# A nanobody against a cupin barrel, variant by variant

Our starting design is a 120-residue nanobody that sits against the strands and loops of its target, using all three CDRs and a little framework. The target is a Cupin 2 conserved barrel domain-containing protein from Actinomycetes. None of these binders has been made or tested, so every structure and outcome is a prediction.

Target: MTADSEADGALPRKLGNTAELTAAPIETADVAWKLELGDRHLDSNLIRLAPHGSIAAHTGGEVDVLVHVLAGSGTVGAESGDISVGAGDLLWLPRFSKRSFTAGEQGLSYLTVHTHREASLTIEPFDGDRGR

Starting nanobody: QVQLQESGGGLVQPGGSLRLSCAASGFTFSEYYMYWVRQAPEKGLEWVSTIDPITLNTYYKDSVKGRFTVSRDNAKNTLYLQMNSLKPEDAAQYYCATWIREGRKVILYRGQGTQVTVSS

Structure prediction before any mutation:
Amino acid sequence: MTADSEADGALPRKLGNTAELTAAPIETADVAWKLELGDRHLDSNLIRLAPHGSIAAHTGGEVDVLVHVLAGSGTVGAESGDISVGAGDLLWLPRFSKRSFTAGEQGLSYLTVHTHREASLTIEPFDGDRGR
Amino acid sequence: QVQLQESGGGLVQPGGSLRLSCAASGFTFSEYYMYWVRQAPEKGLEWVSTIDPITLNTYYKDSVKGRFTVSRDNAKNTLYLQMNSLKPEDAAQYYCATWIREGRKVILYRGQGTQVTVSS
């Protein structure tokens, strides 16, 4: 695309190739690619973990996340217990759930997709009033 | 007991800048998405910005995009909001916030807020 990519977010277009995006070696972990089109309803990240690399336990945000494992294997630590994953697996991460990731001997690469956050917190999807 | 304490608000002229801070305790700050929300008099809470605890990706309400920058320092358990090019419509009480899942229920925690006033 030779035009301004952010301005062309309204047109169908190829965003890249995951094999090409993950070709370079990494030391521990990175975000190899993320969706950066300006006007969008989705967010997506391509995450890579080197062999035995990890992402510390954390909670998700206000959106549900679909995960597609592209390559490698690993373990997802979840509230439901450890989940073994490998290439081709689909994983569901509900909003606000705690999870961690640990790559196996071949590393772990996965794509996340979720709704773009800007839109809807003003709709009050929850009604907690703690911490006042 | 989750505690969030905002600071850095004040009175500023249109076009001016302020930097808000939020000190967090009582939860593992580095594990949680953090949010800035605001409330003008007699209006509901309005989302302003979000920051991811792992990727550090940032997200903004359209009306503040390009003018506001959210950041965090996980070592200091502190969330920041740099507000530039302030407009009268940005005047509000600003809160830092997070949602924590407790069982099947998700609870919103926020601080007391800090007032931002924009006047000529």

We number each chain sequentially, without an antibody numbering scheme. CDR1 lies along the target from Ala57 to Glu62. CDR2 reaches the target's Lys34, Asn45, Ile55 and Arg117, while CDR3 rests on its Phe96. Each variant is compared with the best design so far, which we call the parent.

## 1. Tyr32Trp and Leu108Tyr

We begin with Tyr32Trp in CDR1 and Leu108Tyr in CDR3. The old tyrosine rests on target Thr59, and the leucine just grazes target Phe126.

Predicted binding is stronger, and this variant becomes the parent. Trp32 keeps the threonine contact, Tyr108 lies against target Ile123, Pro125 and Phe126, and the binder shifts. Fuller coverage of that hydrophobic loop may help, though we cannot credit either change alone.

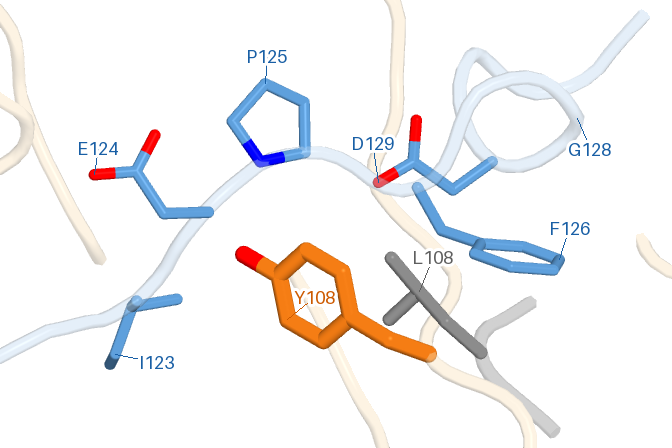
Leu108Tyr near target Ile123, Pro125 and Phe126, with the old side chain gray, the new one orange and target residues blue. Each close-up shows one of several predicted models, with close polar atoms joined by dashes; the text follows the consensus of the predictions, so the two can differ.

## 2. Arg101His

In CDR3, Arg101 forms a salt bridge with target Glu79, leans on target Phe96 and hydrogen-bonds to its backbone. The change is Arg101His.

The variant ranks far lower, with no reliable placement on the target. Histidine is shorter and mostly neutral, so it probably cannot supply arginine's reach or charge.

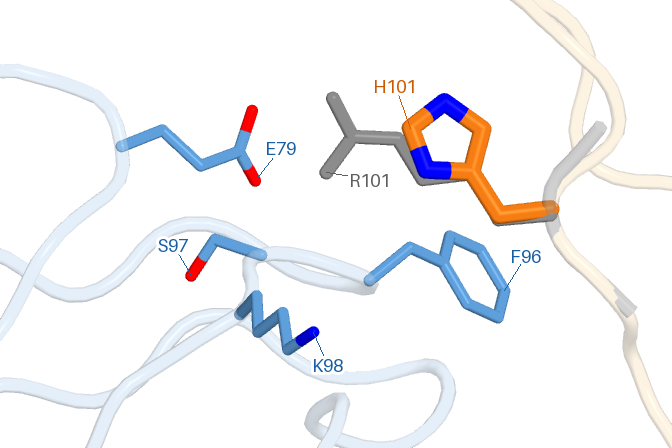
Arg101His overlaid on the parent's pose, near target Glu79 and Phe96.

## 3. Tyr33Asn and Asn57Glu

Tyr33Asn replaces a CDR1 ring lying on target Gly60 and Gly61. Asn57Glu replaces a CDR2 amide that hydrogen-bonds to target Lys34 and Asn45.

Predicted affinity decreases sharply, and the pose is uncertain. Lost packing, disturbed hydrogen bonds or both could be responsible.

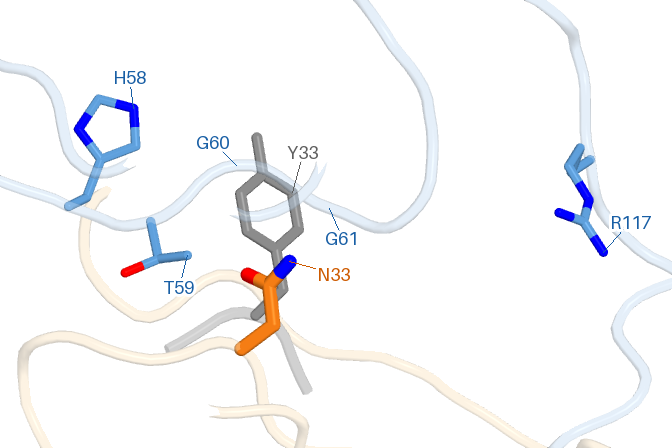
Tyr33Asn beside target Gly60, Gly61 and Arg117.

## 4. Tyr33Arg and Tyr109Asn

Now Tyr33Arg puts a long, charged side chain over those glycines. With it comes Tyr109Asn, at a CDR3 position without lasting target contact.

This pair underperforms badly in silico and yields no dependable pose. Glycines leave backbone exposed for a flat ring to cover, so we might suspect position 33, but Tyr109 could also support the binder's own loop.

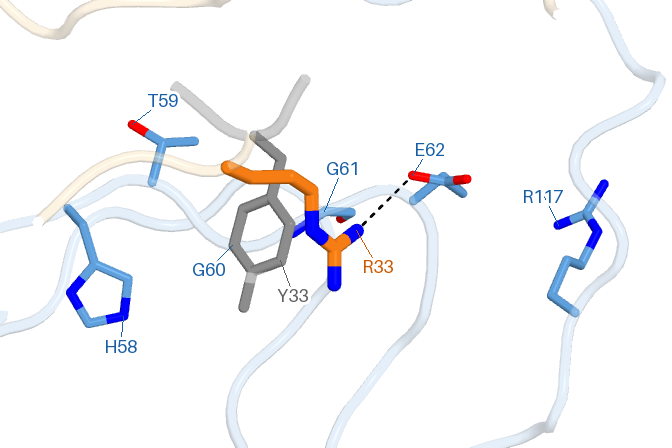
Tyr33Arg with target Gly60, Gly61, Glu62 and Arg117.

## 5. Tyr59Leu

In CDR2, Tyr59 touches target Asp43 and His114 and hydrogen-bonds to target Asn45. What does Tyr59Leu do?

Predicted binding is much weaker, and we have no trustworthy pose to inspect. Leucine likely suits this polar patch poorly, since its side chain offers neither hydrogen bonds nor charge.

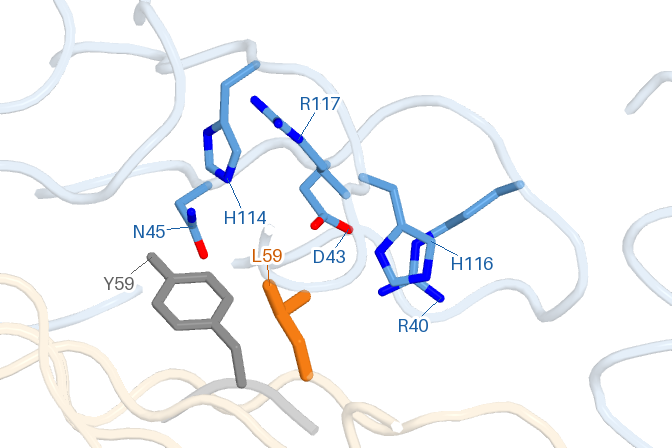
Tyr59Leu among target Asp43, Asn45 and His114.

## 6. Tyr35Ile and Tyr108Leu

Tyr35Ile replaces a CDR1 residue that touches and hydrogen-bonds to target Glu62. Tyr108Leu restores the starting leucine where the ring meets target Ile123, Pro125 and Phe126.

The variant ranks lower than the parent. In a shifted pose, Ile35 has no steady partner and Leu108 only brushes the target loop. Both losses plausibly contribute.

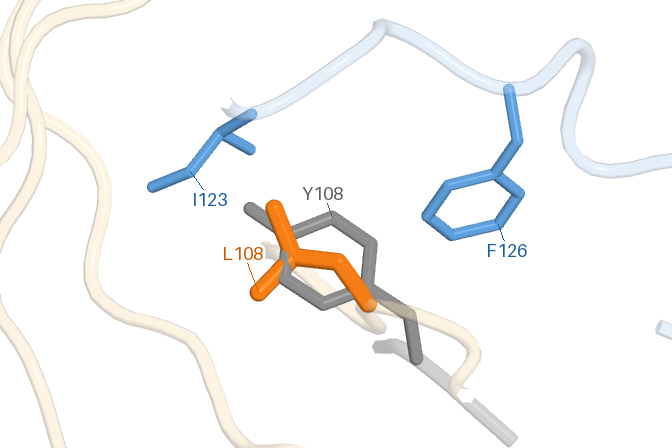
Tyr108Leu near target Ile123 and Phe126, with the parent overlaid on the new pose.

## 7. Tyr59Asp

Tyr59Asp puts a short, acidic side chain in place of the ring that contacts target Asp43, Asn45 and His114.

Predicted affinity increases, and we carry this change forward. The local contacts do not explain why: Asp59 gives up the ring's interactions and sits near the like charge of target Asp43. Gains elsewhere may compensate, as binder Glu31 adds contacts with target His58 and Thr59, and binder Trp47 meets target Leu121.

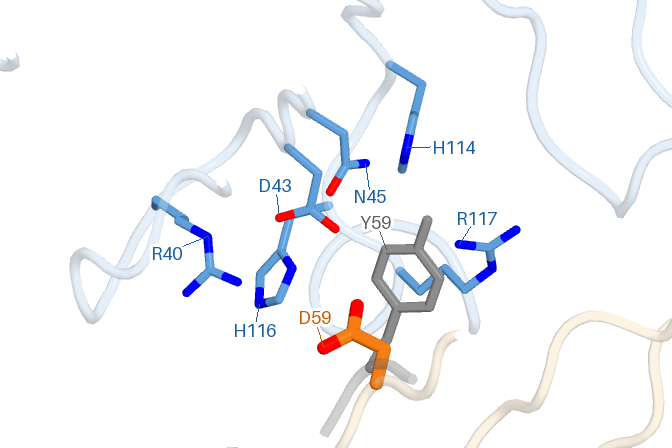
Tyr59Asp among target Arg40, Asp43, Asn45 and Arg117.

## 8. Asp59Gln

The parent's Asp59 lies close to target Asp43. Asp59Gln makes it neutral and a little longer.

In silico, this variant underperforms by a wide margin. Glutamine makes only glancing contact with target Asp43, His116 and Arg117. Perhaps negative charge is useful here despite the acidic neighbor, because the target's Lys34, Arg40 and Arg117 are also nearby.

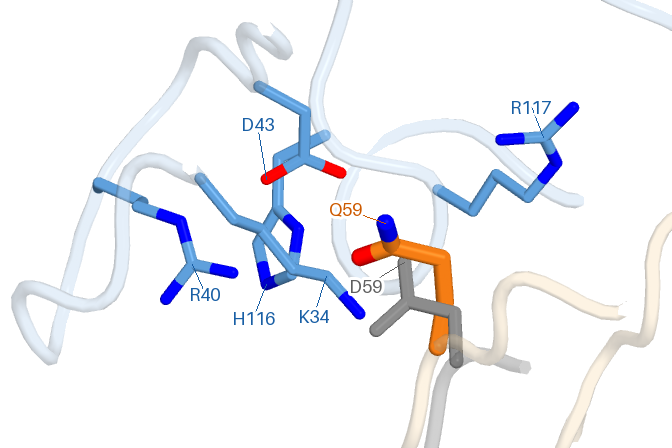
Asp59Gln with target Lys34, Arg40, Asp43 and Arg117.

## 9. Tyr33Asp and Arg101Phe

Tyr33Asp swaps the ring on target Gly60 and Gly61 for an acid. Arg101Phe swaps the arginine that engages target Glu79 and Phe96 for an aromatic ring.

Predicted binding is far weaker, and no convincing pose emerges. Aspartate probably covers the glycines poorly, and phenylalanine cannot form a salt bridge, but we cannot separate the effects.

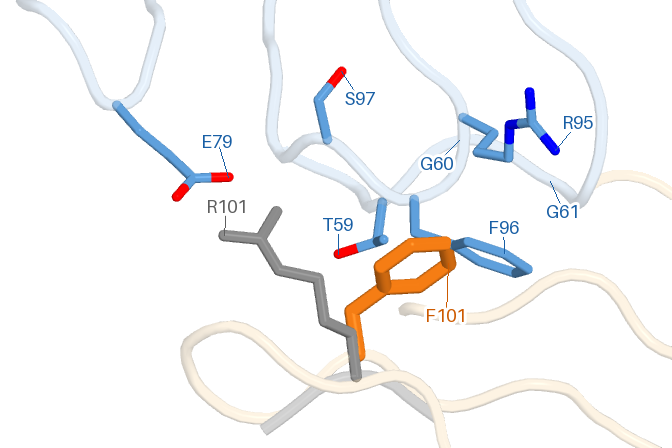
Arg101Phe overlaid on the parent's pose, near target Glu79, Arg95 and Phe96.

## 10. Ile54Val and Thr58Ala

Ile54Val and Thr58Ala both trim CDR2. The isoleucine rests against target Ile55 and His58, while the threonine's backbone hydrogen-bonds to target Lys34.

The pair outperforms the parent in silico and takes its place. Val54 keeps those contacts and adds target Ala56, and Ala58 retains the backbone bond. Binder Asp59 now forms salt bridges with target Lys34 and Arg117. Together, the smaller side chains may let the loop settle closer.

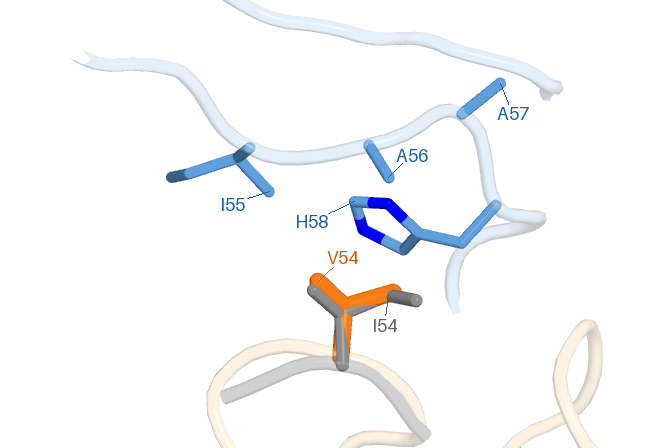
Ile54Val beside target Ile55, Ala56 and His58.

## 11. Asp59Tyr and Val106Ile

Asp59Tyr returns tyrosine to the position making those salt bridges. Val106Ile enlarges a CDR3 residue that touches target Phe96 and Phe126 and shares a backbone hydrogen bond with target Gly128.

Here predicted affinity decreases. Tyr59 hydrogen-bonds to target Asn45 and His114, but the salt bridges are gone, and Ile106 keeps only target Phe96. Either the lost charge or the added bulk could account for the result.

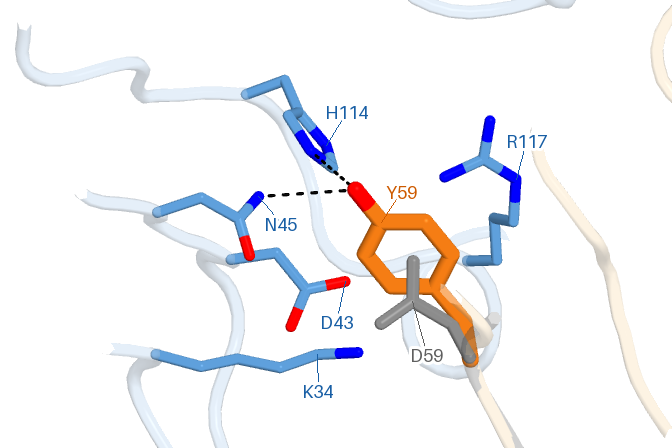
Asp59Tyr among target Lys34, Asn45, His114 and Arg117.

## 12. Glu31Asn and Trp99Lys

Glu31Asn alters a CDR1 contact with target His58 and Thr59. Trp99Lys replaces a CDR3 ring nestled among target Glu62, Phe96, Ile123 and Phe126.

This variant ranks much lower. Asn31 keeps both partners, and Lys99 forms a salt bridge with target Glu62. However, the pose shifts, the lysine misses target Ile123 and Phe126, and binder Tyr35 loses hold of target Glu62. The new charge pair seems a poor trade, although neither change is isolated.

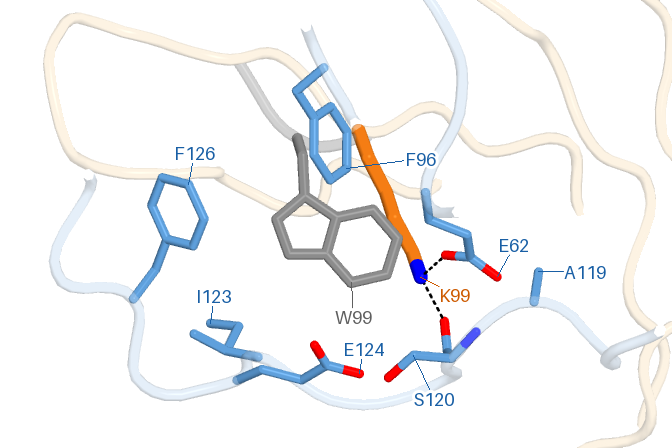
Trp99Lys with target Glu62, Phe96, Ile123 and Phe126.

## 13. Val106Asp

Val106Asp introduces a charge where the binder's valine meets target Phe96, Phe126 and the backbone of Gly128.

We see a large decrease in predicted affinity. Of those contacts only Phe96 remains, and a salt bridge gained between binder Glu31 and target Lys98 does not make up the difference. Shedding water from a carboxylate beside aromatic rings is probably costly.

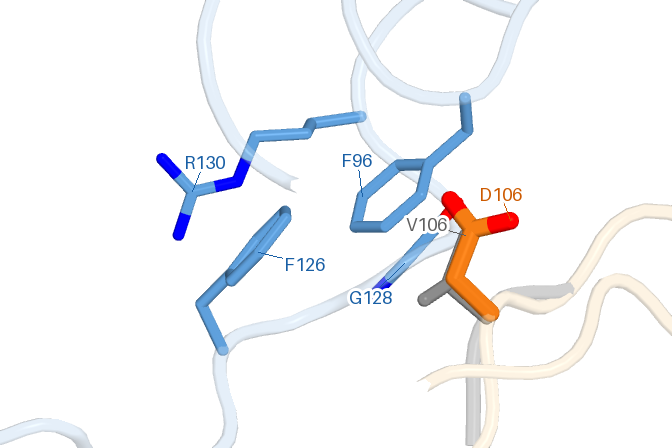
Val106Asp near target Phe96, Phe126 and Gly128.

## 14. Glu31Tyr and Thr50Tyr

Next come two tyrosines, Glu31Tyr and Thr50Tyr. The glutamate contacts target His58 and Thr59, and the CDR2 threonine touches target Arg117.

The result is much weaker predicted binding. Tyr31 extends to target Ala57 and Lys98, and Tyr50 hydrogen-bonds to the arginine. Elsewhere, binder Tyr35 loses its bond to the backbone of target Glu62, binder Trp47 leaves target Ile123, and binder Asp59 parts from target Lys34. The added bulk may gain local contacts at the expense of overall fit.

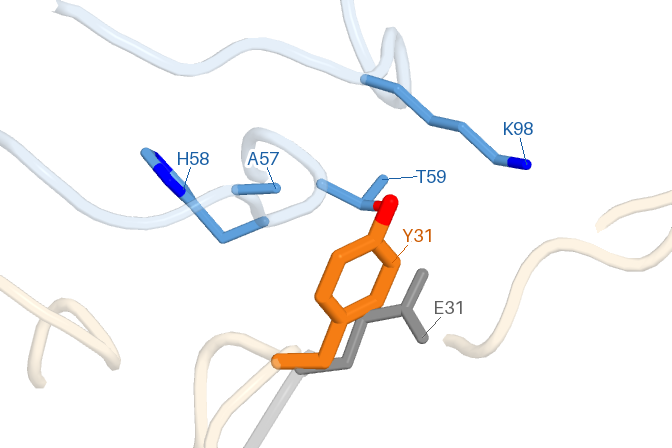
Glu31Tyr beside target Ala57, His58, Thr59 and Lys98.

## 15. Tyr33Gln

Tyr33Gln comes alone, replacing the ring over target Gly60 and Gly61 with a flexible amide.

It underperforms in silico. Gln33 hydrogen-bonds to target Arg117 and the backbone of Gly61 but no longer covers Gly60, and binder Tyr35 loses its bond to the backbone of target Glu62. Together with the earlier variants here, this suggests that a broad ring is worth more than extra polar contacts.

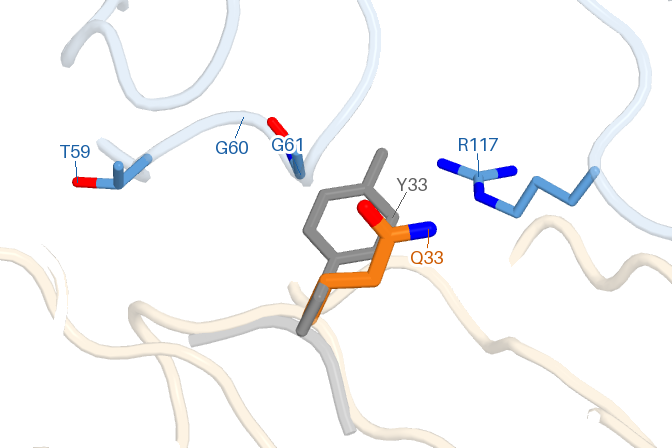
Tyr33Gln with target Gly60, Gly61 and Arg117.

## 16. Val106Lys

Val106Lys brings a positive charge to the binder position that contacts target Phe96, Phe126 and Gly128.

The variant ranks far below the parent. Lysine keeps only target Phe96, just as aspartate and isoleucine do. Since both charges fare badly, the site appears to favor a compact, nonpolar side chain.

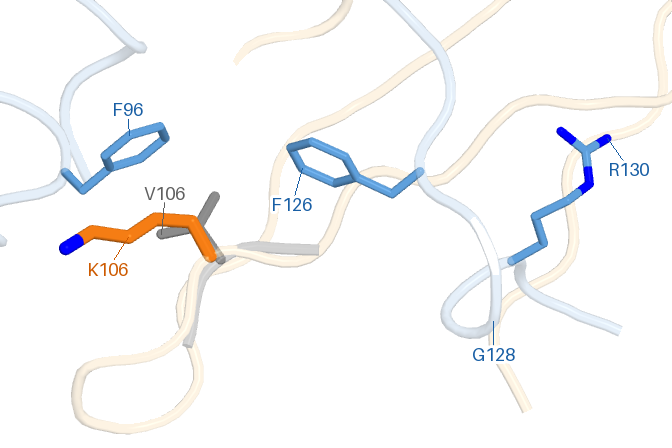
Val106Lys near target Phe96, Phe126 and Gly128.

## 17. Asn57Glu

Binder Asn57 touches target Val31 and hydrogen-bonds to target Lys34 and Asn45. This time Asn57Glu is the only change.

Predicted binding is weaker. Glu57 forms a salt bridge with the lysine but drops its other partners, and binder Ala58 and Asp59 both lose their links to that lysine. The new acid probably competes for a residue that is already well engaged.

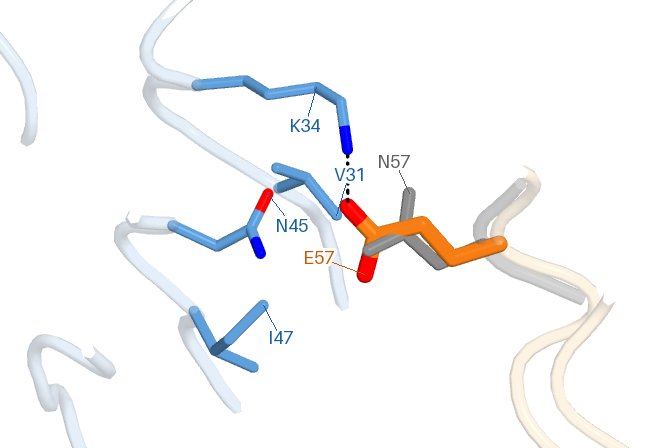
Asn57Glu among target Val31, Lys34 and Asn45.

## What this target wants from a binder

The best design is variant 10, which ranks far higher than the start and has a confidently predicted interface. It carries Tyr32Trp, Ile54Val, Thr58Ala, Tyr59Asp and Leu108Tyr.

Final nanobody: QVQLQESGGGLVQPGGSLRLSCAASGFTFSEWYMYWVRQAPEKGLEWVSTIDPVTLNADYKDSVKGRFTVSRDNAKNTLYLQMNSLKPEDAAQYYCATWIREGRKVIYYRGQGTQVTVSS

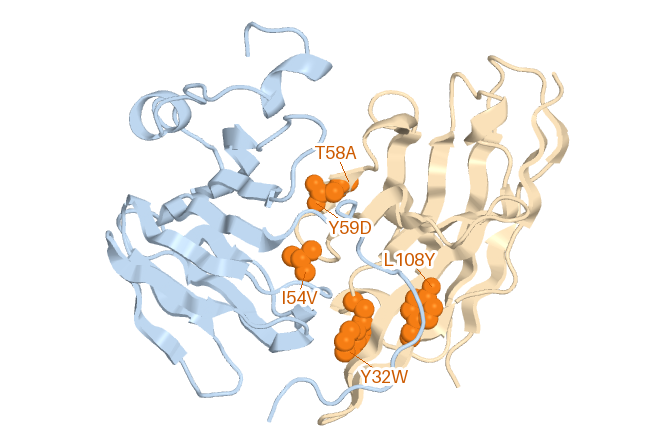
The final complex, with the target pale blue, the binder pale orange and side chains that differ from the start as orange spheres.

In CDR1, the predictions favor aromatic residues: Trp32 on target Thr59, Tyr33 over target Gly60 and Gly61, and Tyr35 bonded to target Glu62. In CDR2, they favor small side chains at 54 and 58, a neutral amide at 57, and a short acid at 59 that pairs with target Lys34 and Arg117.

In CDR3, they favor Trp99, a compact Val106 and Tyr108 against the hydrophobic surface formed by target Phe96, Ile123, Pro125 and Phe126, with binder Arg101 reaching target Glu79. Our evidence is firmest at binder positions 33, 57, 59, 101 and 106, where changes appear singly.

The predictions argue against charge at binder position 106, leucine or glutamine at 59, and loss of the ring at 33 or the arginine at 101. They also disfavor added bulk or new salt bridges that cost the binder its existing contacts.